Varying a nanobody against the sheet face of RSU1

The nanobody in this series covered a surface of side-by-side beta strands and neighboring loops on Ras suppressor protein 1 (RSU1, UniProt Q01730), a leucine-rich repeat protein. Every complex was modelled and every outcome predicted, with nothing measured.

Target sequence: SKSLKKLVEESREKNQPEVDMSDRGISSMLDVNGLFSLAHITQLVLSHNKLTTVPPNVAELKNLEVLNFFNNQIEELPTQISSLQKLKHLNLGMNRLNTLPRGFGSSRLLEVLELTYNNLNEHSLPGNFFYLTTLRALYLSDNDFEILPPDIGKLTKLQILSLRDNDLISLPKEIGELTQLKELHIQGNRLTVLPPELGNLDLTGQKQVFKAENNPWVTPIADQFQLGVSHVFEYIRSETYKYLYGRHMQANPEPPKKNNDKSKKISRKPLAAKNK

Starting nanobody: QGQLVESGGGLVQPGGSLRLSCADAGMNFDLHAMAWYRQAPGKERELVARITYQGRTRYADSVKGRFTISRDNAKSTLYLQMNSLKPEDTAMYYCAATLDVDPEDLPSEYDYWGQGTRVTVSA

Computed backbone of the complex, before any changes:
Amino acid sequence: SKSLKKLVEESREKNQPEVDMSDRGISSMLDVNGLFSLAHITQLVLSHNKLTTVPPNVAELKNLEVLNFFNNQIEELPTQISSLQKLKHLNLGMNRLNTLPRGFGSSRLLEVLELTYNNLNEHSLPGNFFYLTTLRALYLSDNDFEILPPDIGKLTKLQILSLRDNDLISLPKEIGELTQLKELHIQGNRLTVLPPELGNLDLTGQKQVFKAENNPWVTPIADQFQLGVSHVFEYIRSETYKYLYGRHMQANPEPPKKNNDKSKKISRKPLAAKNK
Amino acid sequence: QGQLVESGGGLVQPGGSLRLSCADAGMNFDLHAMAWYRQAPGKERELVARITYQGRTRYADSVKGRFTISRDNAKSTLYLQMNSLKPEDTAMYYCAATLDVDPEDLPSEYDYWGQGTRVTVSA
Repeated sequence: SKSLKKLVEESREKNQPEVDMSDRGISSMLDVNGLFSLAHITQLVLSHNKLTTVPPNVAELKNLEVLNFFNNQIEELPTQISSLQKLKHLNLGMNRLNTLPRGFGSSRLLEVLELTYNNLNEHSLPGNFFYLTTLRALYLSDNDFEILPPDIGKLTKLQILSLRDNDLISLPKEIGELTQLKELHIQGNRLTVLPPELGNLDLTGQKQVFKAENNPWVTPIADQFQLGVSHVFEYIRSETYKYLYGRHMQANPEPPKKNNDKSKKISRKPLAAKNK
Repeated sequence: QGQLVESGGGLVQPGGSLRLSCADAGMNFDLHAMAWYRQAPGKERELVARITYQGRTRYADSVKGRFTISRDNAKSTLYLQMNSLKPEDTAMYYCAATLDVDPEDLPSEYDYWGQGTRVTVSA
């Protein structure tokens, strides 16, 4: 394989728009000489490295449309990440994030945000997170969310929402405002009921994906899942269910117990041992 | 759930060309990375080419310069243009898709698979 120096030199000399520095043992972007001078690049891949931070200098790569930090050890992001105004695709999966920086929602063109396998919860999202109204895919799987904020309904272009293997105790009624949604993954949570407004969505056809297994569904819903997803959606659209849901929420029952040892969840085990 | 249907396979003489197509009838095509894999009799399934949803490509060394992967998001169709075909290209060719925006070369990273189309390059 080519050295990092040669990759940078070739990109500069040939005006190559894409740079792939995956699996190179990189601990700091500042150690890659000349990286931040490549103002022409539109795609930068730094997956499978040993990054713990991202320097503010990332903002110097003004033409980035794709930035991939998958499978690093990143603990925090600089506020300057949101100044990448051409950014359409940001992959931060398999990192150590417990918060997103102030102003993160100011990225005006972001279409895909991958945050799977981090330590995020609902308090980790900055106040303007839901201004990311251009999002088409949001991956929040394998985090620590107990609640999905109602502002999720503002992401009206969303086509894929993955909330797999969190600690969700409920879904907000605003989920029903995501009328372009084609894939919803909610398996592996603490969900007992579905909001009737989920029934506004068309998630049961051959062109859609709805995954909801491994939740402590109440018996009436569990029975419908045994018959098939189409039966679940027919049931939650019924007046009978809307009444029962309203009574359930009014009763405000205690949530099911949390999984005490998340290190035993297959989806929560870090791959960092591979990279250490 | 999404379904991938391959077409365009057939019998061809060495040095010839084929164009494979993969239609995605039921997935959010433009947000998935797509790949072509092949499997010769008695061999393991191997990556031929992969294209991310943004259009970034990667090729197996054995096909570089001869094969071109492309996608048409408006038609939800993935293509593989195969030129300068050799007998060793004989295999069942599979279309694959994944939710991972930048997948590696392993078949286990792909969530959806077609049933395959056979390509035979006669000696």

Numbering runs sequentially along each chain and follows no antibody scheme. Each step mutated the parent sequence, meaning the best design so far, and was compared with it.

The first step combined Asn28→His in CDR1 with Gln54→Trp in CDR2, two of the nanobody's binding loops. The starting design could not be placed reliably on the target, so the old contacts were unknown. The prediction: essentially no change in binding. Placement stayed uncertain, and neither mutation was kept.

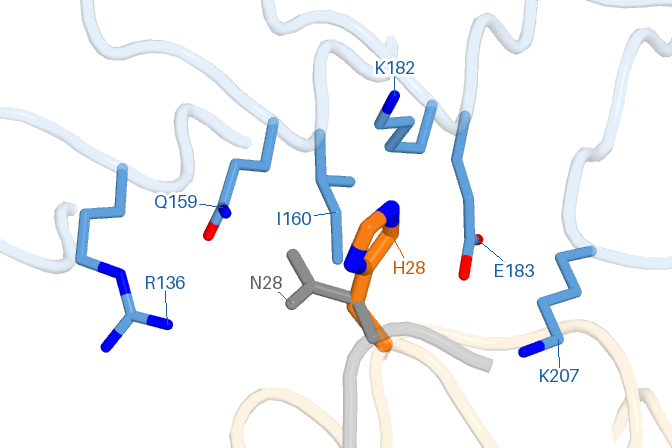
Asn28→His, with the old side chain in gray, the new one in orange and target residues, including Gln159 and Lys182, in blue. Dashes in these pictures mark polar contacts in a single prediction; the text goes by what most predictions agree on, which may be fewer bonds.

Step two paired Asn28→Thr with Val101→Thr in CDR3, again with the old contacts unknown. Relative to the parent sequence, predicted binding improved, and both were carried forward. The nanobody now had a defined position, with Thr28 against target Gln159, Ile160 and Lys182 and hydrogen-bonded to Glu183. Its Thr101 hydrogen-bonded to target Asn91. Threonine resembles valine in shape but offers a hydroxyl, which plausibly suited that polar neighbor, though either mutation could have contributed.

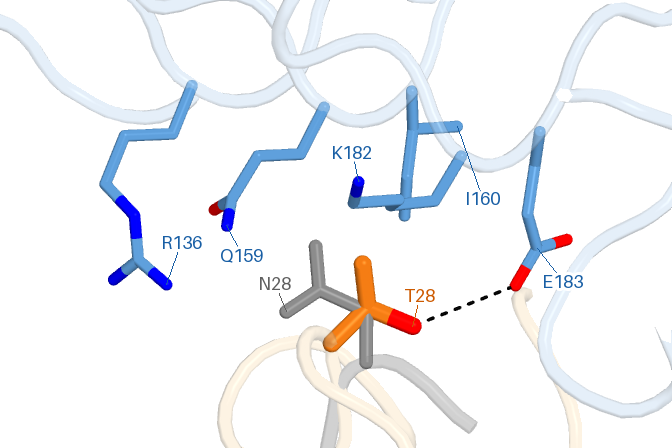
Asn28→Thr beside target Gln159, Ile160, Lys182 and Glu183.

Asp111→Ser changed a CDR3 residue with no lasting target contact. As a result, computed affinity was neither gained nor lost, and aspartate stayed. Serine found no steady partner either, which probably explained the indifference.

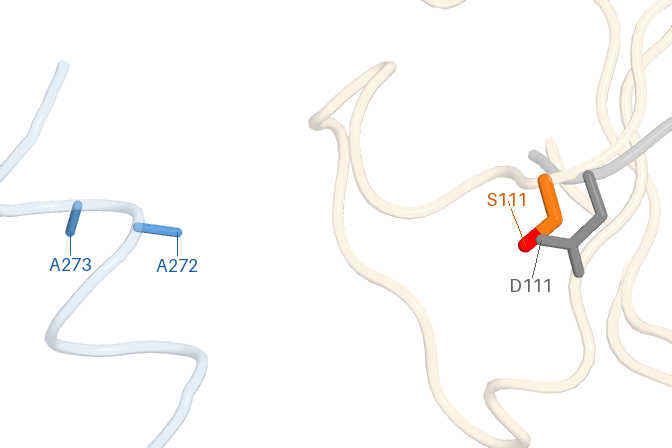
Asp111→Ser with target Ala272 and Ala273.

Step four combined Asp30→Glu and Thr101→Val. In CDR1, Asp30 had formed a salt bridge with target Arg136, while Thr101 had bonded to target Asn91. Modelled binding was impaired, and the pair was dropped. The nanobody lost its well-defined placement. Valine's missing hydroxyl was a likely cause, but this step did not separate the mutations.

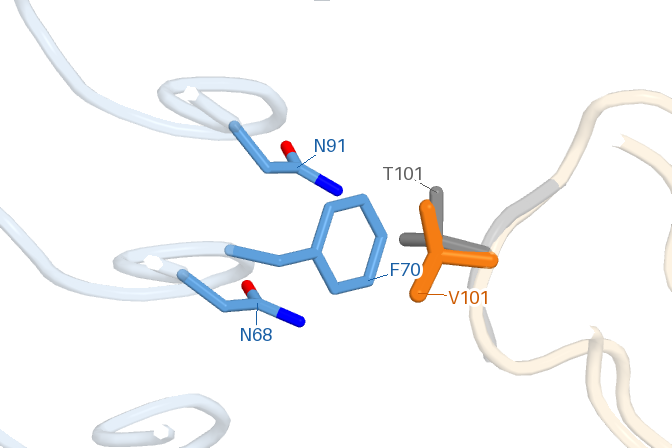
Thr101→Val near target Asn68, Phe70 and Asn91, with the old binder laid onto the new pose.

Next, Thr101→Val was paired with Leu31→Phe, replacing a CDR1 leucine that rested against target Arg136 and Ile160. The predicted result: a far worse binder, which was set aside. Again the model offered no reliable placement. The larger drop suggested that a rigid ring fitted poorly in leucine's space, although phenylalanine was never tried alone.

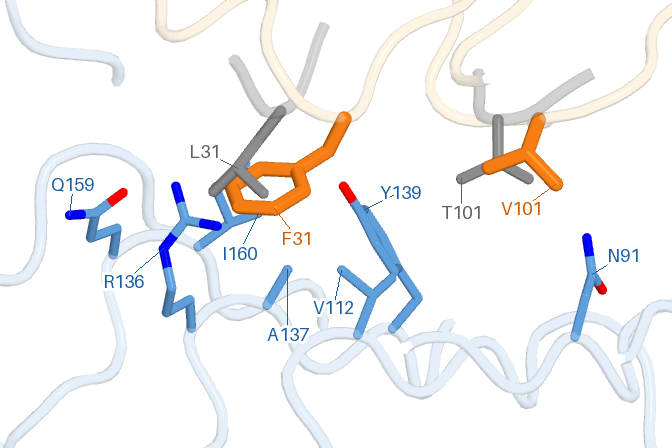
Leu31→Phe and Thr101→Val with target Asn91, Arg136, Tyr139 and Ile160.

Asp102→Thr altered a CDR3 residue that only grazed target Ser47 and Asn68. Against the parent sequence, predicted binding remained about the same, so the mutation was not kept. Threonine leaned on target Phe70, but that contact and the gains elsewhere apparently added little.

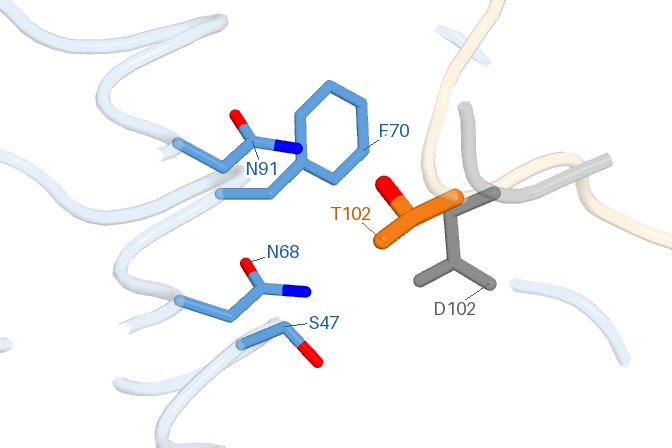
Asp102→Thr among target Ser47, Asn68 and Phe70.

Asp102→Glu lengthened the same loosely engaged side chain by one carbon. Computed affinity rose greatly as a result, and Glu102 joined the parent sequence. It hydrogen-bonded to target Asn68, lay against Phe70 and made a backbone hydrogen bond to Lys269. Elsewhere, the nanobody's Thr101 gained a hydrogen bond to target Glu114, and its Asp111 a salt bridge with target Lys211. Reach seemed to matter, since aspartate had the same charge and threonine had also touched Phe70.

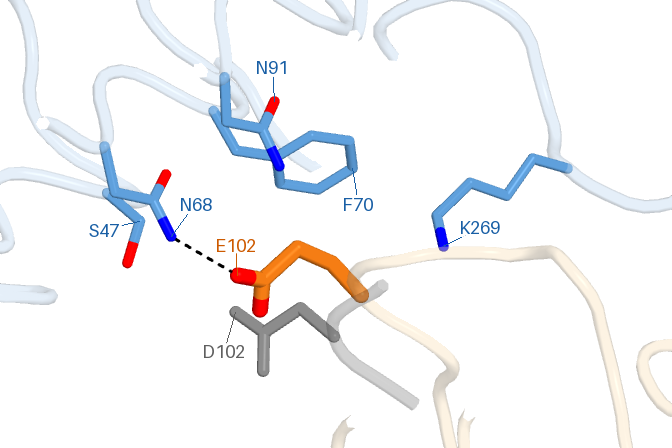
Asp102→Glu with target Asn68, Phe70 and Lys269.

His32→Trp enlarged a CDR1 residue that hydrogen-bonded to target Glu183. Binding was predicted to be slightly impaired, and histidine stayed. Tryptophan kept the bond and also pressed against Glu183, while the nanobody's N-terminal Gln1 exchanged partners. The bulky double ring may have nudged its surroundings, but the local contacts did not explain the small loss.

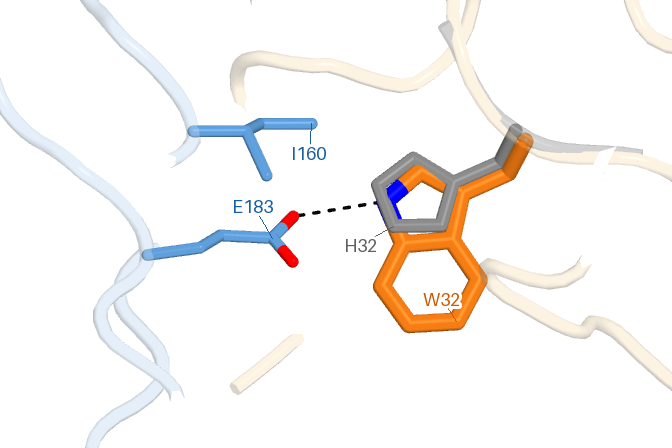
His32→Trp beside target Ile160 and Glu183.

His32→Asp put an acid in place of that same partner of Glu183. The modelled outcome: a far worse binder, not carried forward. The hydrogen bond gave way to neighboring negative charges, and the nanobody shifted, losing N-terminal contacts with target Gln206, Val209 and Phe210. Repulsion was the likely cause.

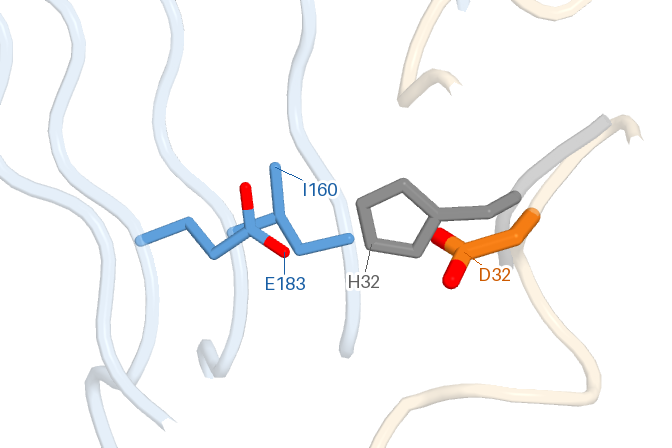
His32→Asp beside target Ile160 and Glu183.

Thr28→Tyr introduced a large ring where threonine sat against target Gln159 and Lys182. Compared with the parent sequence, predicted binding deteriorated, so threonine remained. Tyrosine kept both contacts and added a hydrogen bond to Gln159. In CDR3, however, Asp100 lost its salt bridge with target Lys269 and came near the target's like-charged Glu114. Accommodating the ring may have cost more across the interface than it earned locally.

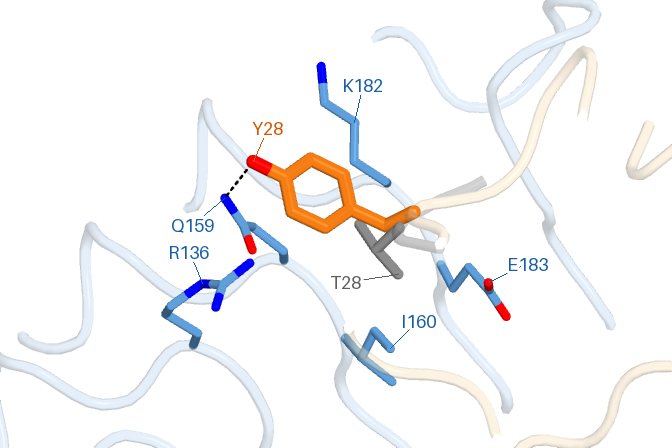
Thr28→Tyr with target Gln159, Ile160 and Lys182.

His32→Tyr again replaced the histidine bonded to target Glu183. Expected affinity was gained, and this variant became the parent sequence. Tyrosine both hydrogen-bonded to Glu183 and packed against it. Tryptophan had done the same, so contacts alone did not explain the difference; perhaps the slimmer ring fitted more easily.

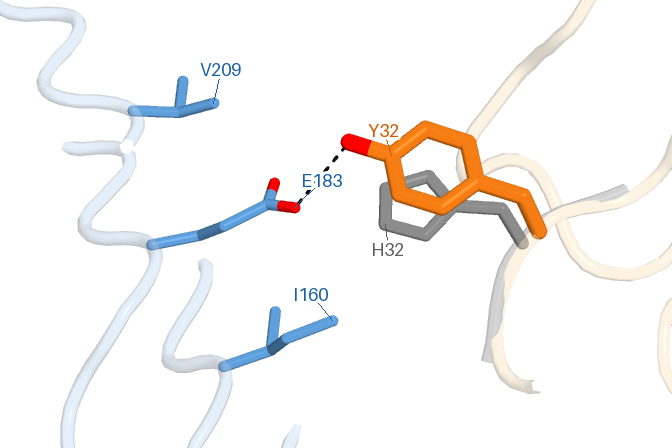
His32→Tyr with target Ile160, Glu183 and Val209.

Step twelve combined Thr28→Asn and Arg56→Trp. By then Thr28 only brushed target Arg136, Gln159 and Lys182, while Arg56 in CDR2 lay on target Val45. Computed binding was impaired, and neither was kept. Asparagine touched Gln159 and hydrogen-bonded to Lys182, and tryptophan spread over target Glu18, Asp20, Gln43 and Val45, hydrogen-bonding to Gln43. Meanwhile the nanobody's Gln54 lost touch with target His89. Removing a positive charge near acidic residues may have hurt, though the blame could not be assigned to one mutation.

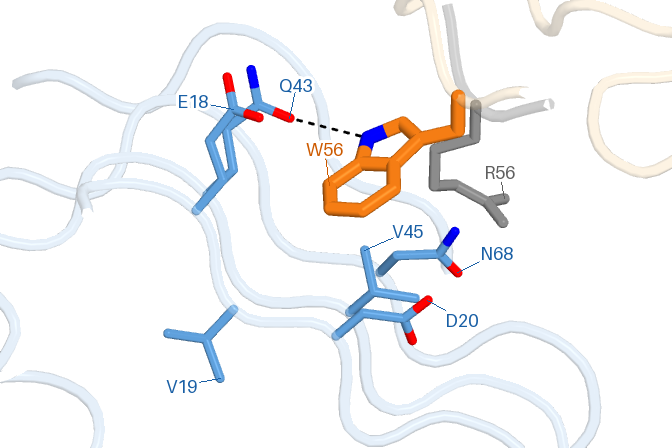
Arg56→Trp with target Glu18, Asp20, Gln43 and Val45.

Asp30→Glu was then tried alone, at the salt bridge with target Arg136. Predicted binding was preserved, and the parent sequence stood. Glutamate maintained the bridge, although CDR3 lost bonds to target Lys269. Either acid seemed acceptable, pointing to Thr101→Val as the trouble in step four, albeit on a different background.

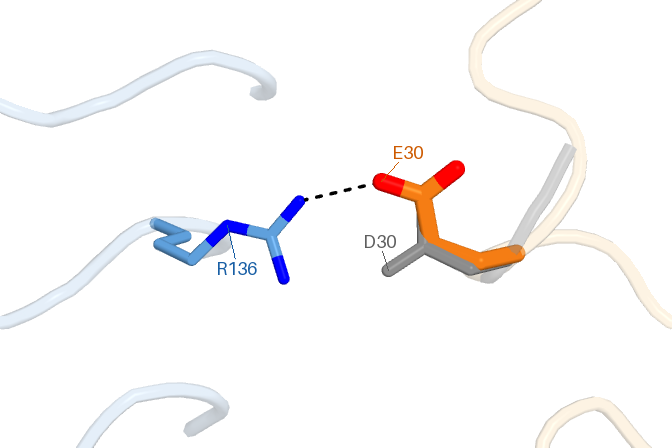
Asp30→Glu beside target Arg136.

Arg56→Met swapped the arginine on target Val45 for a flexible, uncharged side chain. The prediction: a worse binder, so arginine stayed. Methionine touched target Asp20 and Val45, but the nanobody's Tyr53 lost its hydrogen bond to target His89, and Gln54 its packing there. Arginine may have helped seat CDR2, perhaps through attraction to the nearby acids.

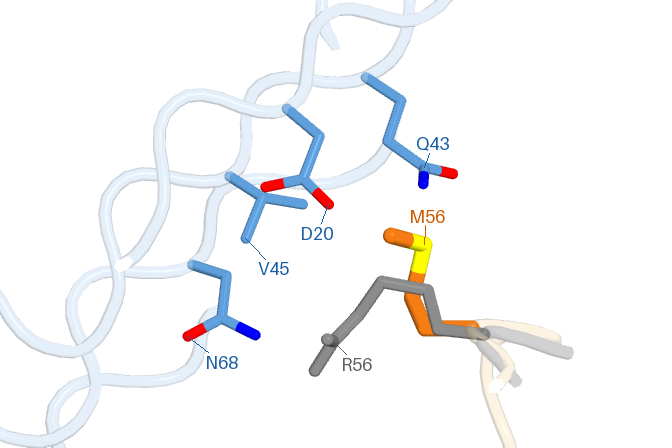
Arg56→Met with target Asp20, Gln43 and Val45.

The best design overall carried Asn28→Thr, His32→Tyr, Val101→Thr and Asp102→Glu. It had a confidently modelled interface and was predicted to bind far better than the start.

Final nanobody: QGQLVESGGGLVQPGGSLRLSCADAGMTFDLYAMAWYRQAPGKERELVARITYQGRTRYADSVKGRFTISRDNAKSTLYLQMNSLKPEDTAMYYCAATLDTEPEDLPSEYDYWGQGTRVTVSA

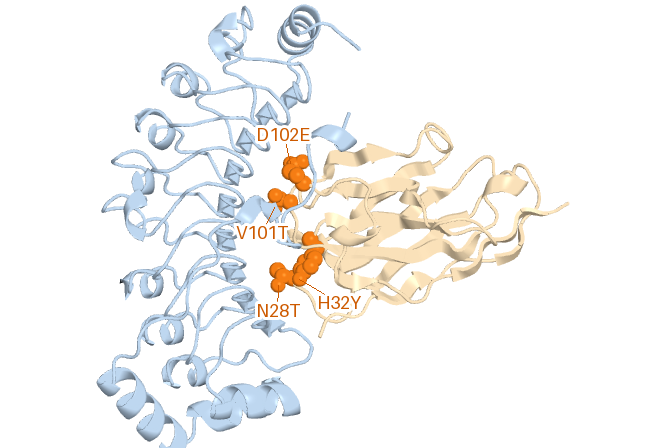
The whole final complex, with the target pale blue, the binder pale orange and side chains that differ from the start as orange spheres.

The predictions favored a binder whose CDR3 met the target's polar strands with polar groups: a small hydroxyl-bearing residue at 101 for Asn91 and Glu114, and a long acid at 102 for Asn68 and Phe70. Around them, Leu99 covered target Ile160 and His185, while Asp100 and Glu109 paired with target Lys269. In CDR1 they favored an acid at 30 facing target Arg136, probably leucine at 31, and tyrosine at 32 against target Glu183. In CDR2 they favored arginine at 56, with Tyr53 and Gln54 resting on target His89.

The predictions argued against an acid at 32 above all, and also against tyrosine at 28, methionine at 56 and, mildly, tryptophan at 32. Valine at 101, phenylalanine at 31 and tryptophan at 56 were suspect from paired mutations only. Extra contacts at one residue were a poor guide to predicted binding, because the rest of the interface could loosen in exchange.